The site on this bacterial glutaredoxin family protein poses a mixed chemical problem: a binder must cover exposed leucines and aromatic rings while accommodating the charged side chains and polar backbone around them. All structures and outcomes here come from computation, not from measurement.

The target's sequence is: MSQKLKLNLYYRQQCHLCEDMLQLLQPYIDDKNIQLEVFDIDTDPKLLEKYTLLIPVLTDQDDNEICHYFFDKISFEDYLNKVSKCINAK

The starting antibody Fv is: VH: EVQLVESGGGLVQPGRSLRLSCTTSGFTFSDYIMSWFRQAPGKGLEWVGFILDKAQGGTAEYAAFVKGRFTISRDDSRSIAYLQMTSLKPEDTAVYYCSRYDGIRTPYDYWGQGTLVTVSS VL: DILMTQTPLSLSVTPGQPASISCKSSQSVVENNTRRGLYWYLQKPGQSPQLLIYEISNRFSGVPERFSGSGSGTDFTLKIRRVEAEDVGVYYCMQLLRLPLTFGQGTKVEIK

The two are predicted to dock like this:
């Protein structure tokens, strides 16, 4: 089984906070800690209605929110550690 | 002391235009989504629209009943949000409020006192 | 659009007695366990709205402990354990799960 955590990023073009969050996530993608799928909310009216006020929004693969607006590295790494322990536990 | 003060309301005839201002102080205006709400006399609250902070892209969204007639803009250097209303109808008669949202947890924690717009012939 | 329906629309309460206000949404305003898009506002006579409860059950700063919010899915309740004279006004629920933002019709609370 893959040990990568699958995450979703909801974002918009010309959104500096969105670009910042993507850049802050890049080391985790490069280190193969996460697999990130990026969704442009302007391409789907349902995503636009849901996320416009909140962007950027980072969720797990089941769309449970991890954070939105600002990226908090400490909280994110704590989240990753907790989820990694659950995935790897026997 | 967070302050928001709406101004520019008044009596106007149907079909005319009016620009409302929301003058703010006591917070970093450029970090906030600015939203407009209205309340017809004796009625409930109704969302009109908002404009995002620039860090989220600075775009505006509107309620269906004002789309195409109202425009929200912001001047971050002066800490003012605007509601430009055109093609006004009697149904637009209301107290108009502005409020702020940081995009995080507590939406619309502070509101202005409101400014009355009356559209009547 | 998510329709928000409040009941009752008007409530007269003897001072010191409890009050309960219901807010029902036409669609869930809670998504997974992480999006809790239900908020309560109070508009006192002659004043602007003020935030009372955010994310269903969290009291905003300075809101007395006699106010509590609860609910899930489509059914939400604001409770005032012992109503005081300063609690008079119109209470609104609001959803912030998806655009357009929508409010309940309001519940007017008065003291007998």
């Amino acid at each position: 089984m893959s040990q990568k955590l699958k995450l979703n990023l909801y974002y918009r073009q010309q959104c500096h906070l969105c670009e910042d969050m993507l850049q802050l996530l890049q080391p985790y993608i490069d280190d193969k800690n996460i697999q990130l799928e990026v969704f442009d909310i302007d391409t789907d009216p349902k995503l636009l209605e849901k996320y416009t006020l909140l962007i950027p929004v980072l969720t797990d693969q089941d769309d449970n929110e991890i954070c939105h607006y600002f990226f908090d590295k400490i909280s994110f790494e704590d989240y990753l550690n907790k989820v990694s322990k659950c995935i790897n536990a026997k | 002391e967070v302050q928001l003060v709406e101004s520019g309301g008044g009596l106007v005839q149907p079909g005319r235009s009016l620009r409302l201002s929301c003058t703010t102080s006591g917070f970093t205006f450029s970090d906030y989504i600015m939203s407009w709400f209205r309340q017809a006399p004796g009625k409930g609250l109704e969302w009109v629209g908002f404009i995002l902070d620039k860090a989220q892209g600075g775009t505006a969204e509107y309620a269906a009943f004002v789309k195409g007639r109202f425009t929200i803009s912001r001047d971050d250097s002066r800490s003012i949000a605007y509601l430009q209303m055109t093609s006004l109808k009697p149904e637009d008669t209301a107290v108009y409020y502005c409020s702020r949202y940081d995009g995080i947890r507590t939406p619309y924690d502070y509101w202005g006192q409101g400014t009355l717009v009356t559209v009547s012939s | 659009d998510i329709l928000m329906t409040q009941t009752p629309l008007s409530l007269s309460v003897t001072p010191g007695q409890p009050a309960s206000i219901s807010c029902k949404s036409s669609q869930s305003v809670v998504e997974n366990n992480t999006r809790r898009g239900l908020y309560w506002y109070l508009q006192k006579p002659g004043q602007s709205p003020q935030l009372l409860i955010y994310e269903i059950s969290n009291r905003f700063s300075g809101v007395p402990e006699r106010f509590s919010g609860s609910g899930s899915g489509t059914d939400f309740t604001l409770k005032i354990r012992r109503v005081e004279a300063e609690d008079v006004g119109v209470y609104y629920c609001m959803q912030l799960l998806r655009l357009p933002l929508t409010f309940g019709q309001g519940t007017k609370v008065e003291i007998k």

Numbering runs sequentially along each chain. Initially, both antibody chains surround target Leu53, heavy-chain loops reach target His68, Tyr69 and Phe70, and the light chain meets a charged rim.

## Design 1: heavy-chain 57

The prediction for heavy-chain glycine 57 to methionine is that binding is sharply down. This CDR-H2 glycine only grazes target Gln14 and Cys15. The variant cannot be placed reliably, so a lack of room for methionine is only a guess.

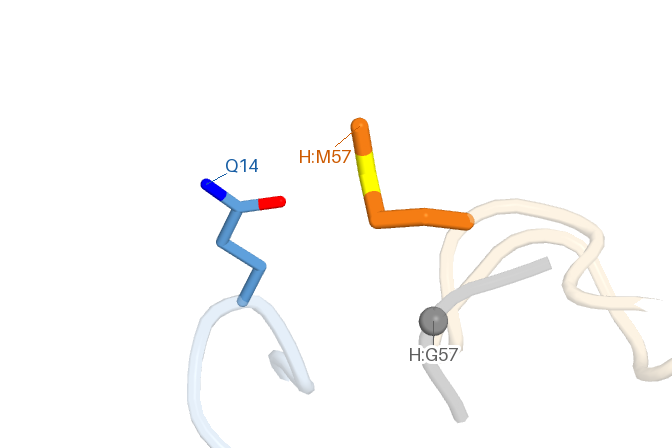
Heavy-chain glycine 57 to methionine, overlaid on the earlier pose near target Gln14, with the old side chain gray, the new orange and the target blue. Here and below, any dashes link polar atoms that lie close in one sampled model; only those that persist from model to model count as bonds in the text.

## Design 2: heavy-chain 33 and 104

Changing heavy-chain isoleucine 33 to alanine and isoleucine 104 to proline gives a much weaker predicted binder than the incumbent, the best design so far. Ala33 gives up contact with target Leu53. Position 104 trades a backbone hydrogen bond to target His68 and packing against Tyr69 and Phe70 for packing against Leu54 and His68. Neither mutation can be blamed alone.

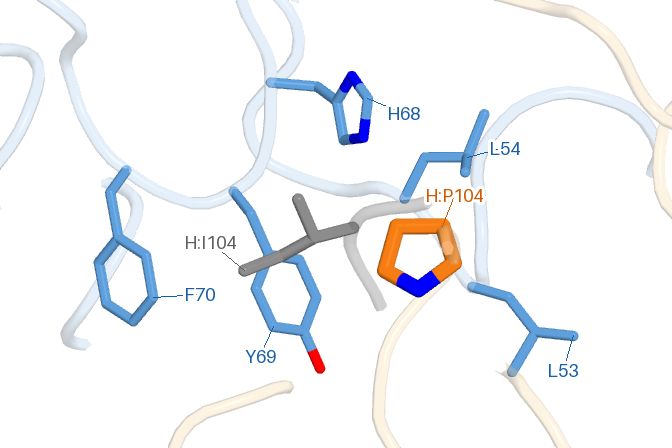
Heavy-chain isoleucine 104 to proline, with target Leu53, Leu54, His68, Tyr69 and Phe70.

## Design 3: heavy-chain 33

Under heavy-chain isoleucine 33 to glutamate, modelled affinity moves downward. Glutamate still lies against target Leu53, so the likely cost is stripping water from a charge beside a hydrophobic partner.

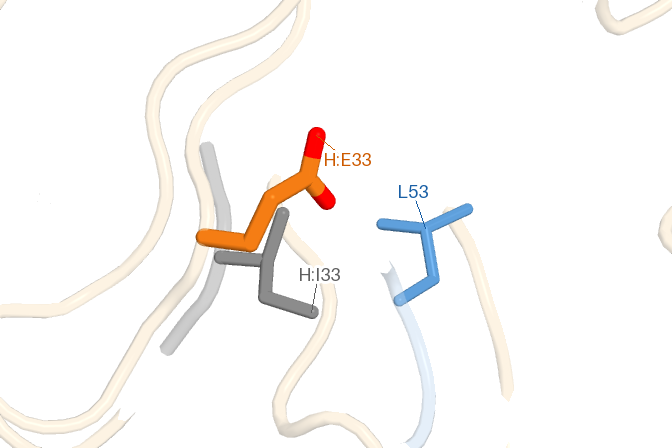
Heavy-chain isoleucine 33 to glutamate, with target Leu53.

## Design 4: heavy-chain 103

When heavy-chain glycine 103 to phenylalanine enters the incumbent, predicted binding declines. The ring reaches target Tyr69 and Phe70, but heavy-chain Ile104 loses those same contacts, and both positions lose their backbone hydrogen bonds to target His68. The added bulk appears to displace a useful neighbour.

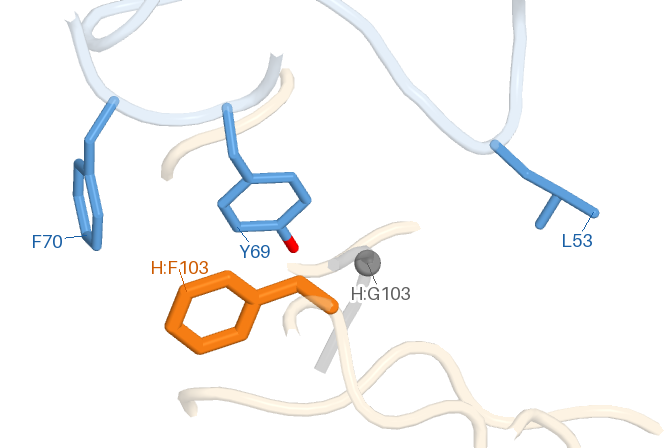
Heavy-chain glycine 103 to phenylalanine, with target Leu53, Tyr69 and Phe70.

## Design 5: heavy-chain 55, 106 and 107

For heavy-chain alanine 55 to glycine, threonine 106 to serine and proline 107 to tyrosine, computed binding is up. Gly55 keeps the backbone hydrogen bonds with target His16 and Leu17, though alanine's packing against Leu17 goes. Ser106 hydrogen-bonds to target His68, where threonine had no stable partner, and position 107 makes no lasting contact in either form. The new bond may explain the gain, but it is not tested alone. All three mutations carry forward.

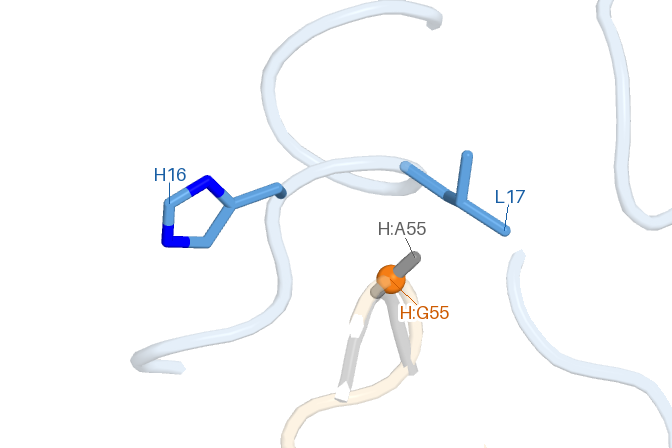
Heavy-chain alanine 55 to glycine, with target His16 and Leu17.

## Design 6: heavy-chain 50 and 103, light-chain 35

The design with heavy-chain phenylalanine 50 to tyrosine and glycine 103 to leucine, plus light-chain arginine 35 to asparagine, is predicted to bind far more weakly. The original residues meet target Thr52 and Leu53, His68, and Leu54, respectively. No trustworthy pose emerges, leaving the cause unresolved.

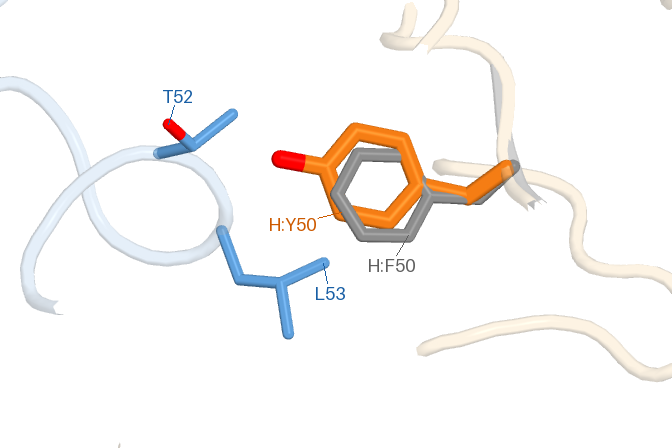
Heavy-chain phenylalanine 50 to tyrosine, overlaid on the earlier pose, with target Thr52 and Leu53.

## Design 7: heavy-chain 104

With heavy-chain isoleucine 104 to proline alone, expected affinity rises. In the incumbent, Ile104 rests against target Tyr69 and Phe70 but no longer hydrogen-bonds to His68. Proline keeps the packing and restores that backbone bond, perhaps by stiffening CDR-H3. In design 2 it came with Ala33 and a different loop sequence, so context evidently matters. Pro104 joins the incumbent.

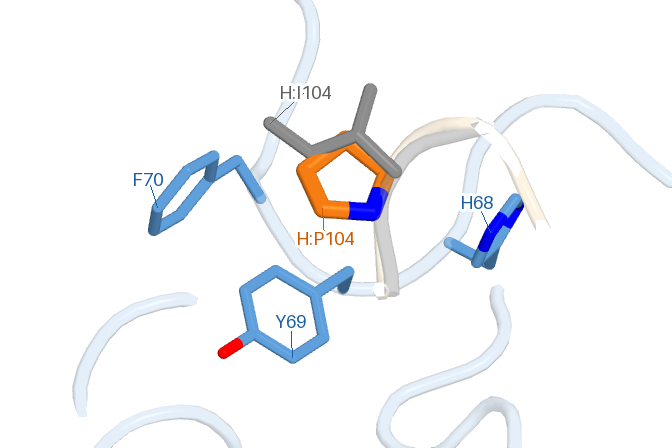
Heavy-chain isoleucine 104 to proline, with target His68, Tyr69 and Phe70.

## Design 8: heavy-chain 52 and 57, light-chain 33

When heavy-chain leucine 52 to phenylalanine and glycine 57 to valine accompany light-chain asparagine 33 to glutamine, predicted binding declines steeply. All three originals only brush the target. Phe52 now meets target Thr52, the Gln33 backbone bonds to target Asn64, and Val57 finds no partner. Meanwhile, heavy-chain Asp31 and Gln56 lose their contacts with target Tyr69, suggesting that extra bulk unsettles the fit around CDR-H2.

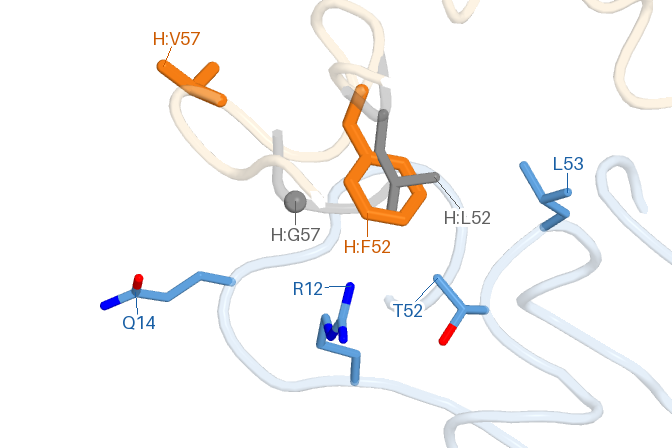
Heavy-chain leucine 52 to phenylalanine and glycine 57 to valine, with target Arg12, Gln14, Thr52 and Leu53.

## Design 9: light-chain 35

For light-chain arginine 35 to lysine, computed binding is flat. Arginine lies against target Leu54 and forms a salt bridge with Glu65, while lysine does neither. Light-chain Arg36 takes over both contacts, which plausibly cushions the loss. The incumbent keeps Arg35.

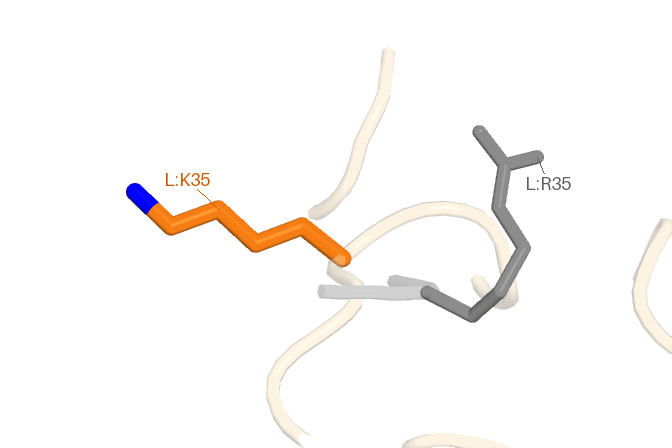
Light-chain arginine 35 to lysine, with the old binder overlaid on the new pose and no target residue near enough to draw.

## Design 10: heavy-chain 55 and 104

Changing heavy-chain glycine 55 to asparagine and proline 104 to aspartate yields a far weaker predicted binder. Asn55 retains the backbone bonds to target His16 and Leu17 and adds packing against Leu17. Asp104 stays beside target Tyr69 and Phe70 but loses the bond to His68. A charge probably suits those rings poorly, although Asn55 may also contribute.

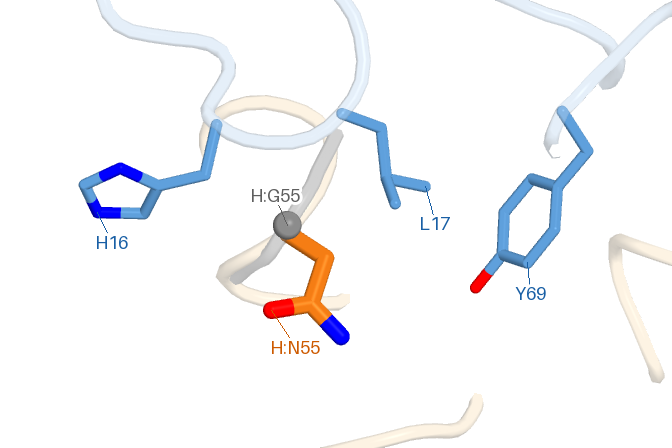
Heavy-chain glycine 55 to asparagine, with target His16, Leu17 and Tyr69.

## Design 11: heavy-chain 33, 53 and 59

Under heavy-chain isoleucine 33 to leucine, aspartate 53 to tryptophan and threonine 59 to isoleucine, modelled affinity drops a long way. Leu33 still touches target Leu53. Trp53 keeps a hydrogen bond to target Tyr69 and adds packing there and at His16 and Leu17. Ile59 replaces a hydrogen bond to target Arg12 with simple contact. That loss may matter, but the contacts do not explain so large a fall.

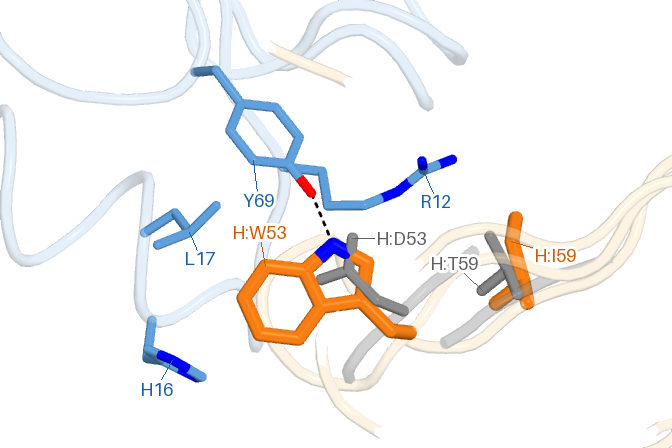
Heavy-chain aspartate 53 to tryptophan and threonine 59 to isoleucine, with target Arg12, His16, Leu17 and Tyr69.

## Design 12: heavy-chain 31

When heavy-chain aspartate 31 to threonine is introduced, predicted binding holds steady. Both residues bond to target Tyr69 through their backbone, presumably making the side chain less important. Asp31 stays.

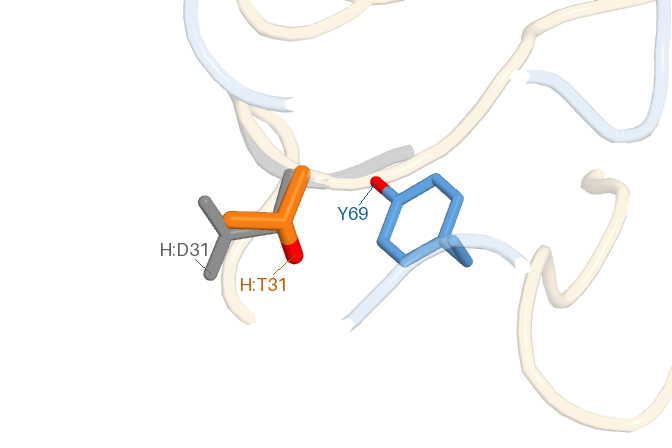
Heavy-chain aspartate 31 to threonine, with target Tyr69.

## Design 13: heavy-chain 52, light-chain 34 and 99

For heavy-chain leucine 52 to glutamate, with light-chain threonine 34 to aspartate and leucine 99 to phenylalanine, computed binding is far down. In the incumbent, Leu52 skims the target, Thr34 meets target Asn64 and Glu65, and Leu99 engages target Glu49 and Thr52. Aspartate might repel Glu65, but there is no reliable pose to check this against.

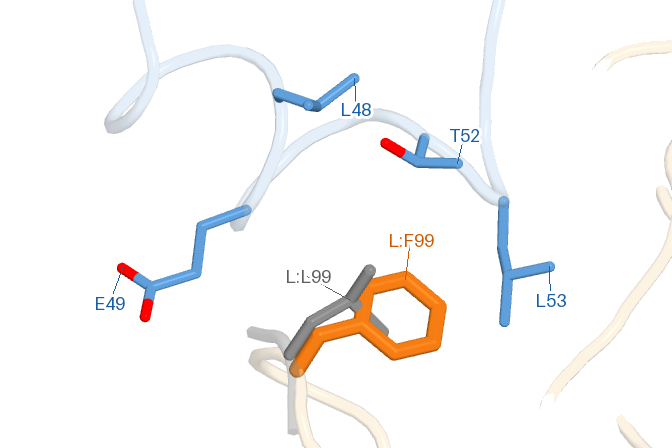
Light-chain leucine 99 to phenylalanine, with target Leu48, Glu49, Thr52 and Leu53.

## Design 14: light-chain 31

The light-chain glutamate 31 to histidine variant is predicted to bind about as well as the incumbent. A salt bridge with target Lys50 gives way to packing against Lys50 and Asp63, apparently an even exchange. The mutation is not kept.

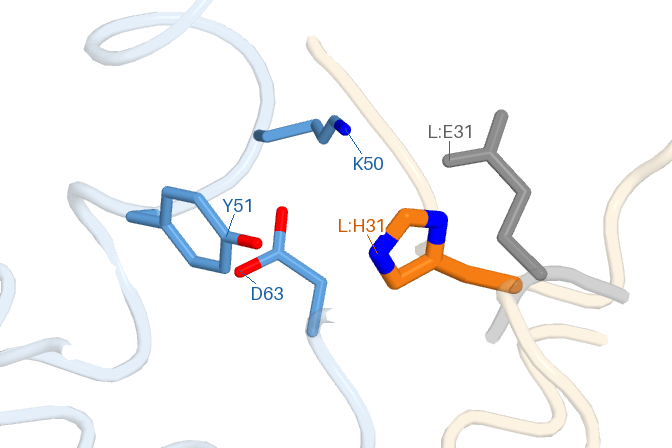
Light-chain glutamate 31 to histidine, with target Lys50, Tyr51 and Asp63.

## Design 15: heavy-chain 33, light-chain 97

Under heavy-chain isoleucine 33 to alanine and light-chain leucine 97 to tyrosine, expected affinity moves upward. Tyr97 lies against target Lys50, which leucine scarcely reached; aromatic rings often suit lysine's long side chain. Ala33 again lets go of target Leu53, but heavy-chain Tyr101 gains a hydrogen bond to that leucine's backbone. Either mutation could be responsible, and both carry forward.

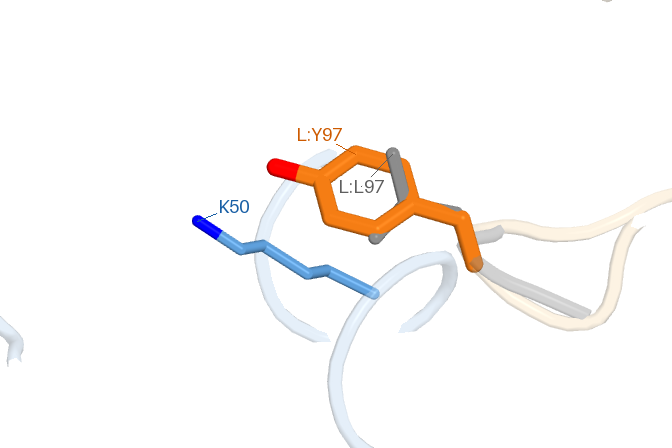
Light-chain leucine 97 to tyrosine, with target Lys50.

## Design 16: heavy-chain 59 and 101, light-chain 32

When heavy-chain threonine 59 to tryptophan and tyrosine 101 to glutamine are combined with light-chain asparagine 32 to tyrosine, predicted binding declines greatly. The three positions still touch target Arg12, Leu53 and Asn64, respectively, but each loses its hydrogen bond there. Heavy-chain Gly103 and Ser106 also lose their bonds to target His68. A new bond from Trp59 to the backbone of target Gln13 seems too little compensation.

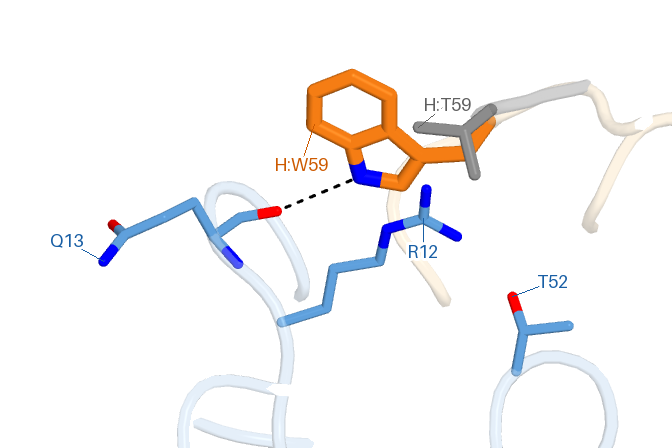
Heavy-chain threonine 59 to tryptophan, with target Arg12, Gln13 and Thr52.

## What the predictions favor

Design 15 is the best overall, with far stronger predicted binding than the start. It carries heavy-chain Ala33, Gly55, Pro104, Ser106 and Tyr107, plus light-chain Tyr97, and so includes the very pair that fares badly in design 2.

Its sequence is: VH: EVQLVESGGGLVQPGRSLRLSCTTSGFTFSDYAMSWFRQAPGKGLEWVGFILDKGQGGTAEYAAFVKGRFTISRDDSRSIAYLQMTSLKPEDTAVYYCSRYDGPRSYYDYWGQGTLVTVSS VL: DILMTQTPLSLSVTPGQPASISCKSSQSVVENNTRRGLYWYLQKPGQSPQLLIYEISNRFSGVPERFSGSGSGTDFTLKIRRVEAEDVGVYYCMQLYRLPLTFGQGTKVEIK

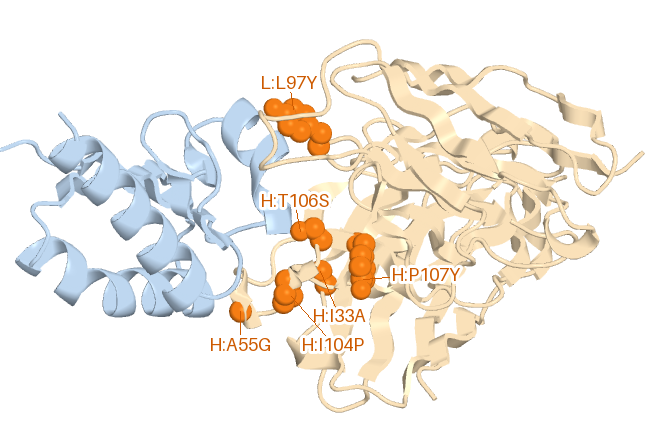
The final complex, with the target pale blue, the binder pale orange and side chains that differ from the start as orange spheres.

The predictions favor hydrophobic cover for target Thr52 and Leu53, supplied by heavy-chain Phe50 and Tyr101 and light-chain Leu99 and Leu101. Along target His68, Tyr69 and Phe70, they favor compact residues that preserve hydrogen bonds: heavy-chain Gly103, Pro104 and Ser106. CDR-H2 fares best with glycines at heavy-chain 55 and 57 and polar side chains at 53, 56 and 59. At the rim, light-chain Tyr97 covers target Lys50, while light-chain 31 and 35 each tolerate a substitution.

The predictions argue against bulk at heavy-chain 57 and 103, and against negative charge at heavy-chain 33 and possibly 104. Above all, they discourage adding packing at the expense of existing hydrogen bonds.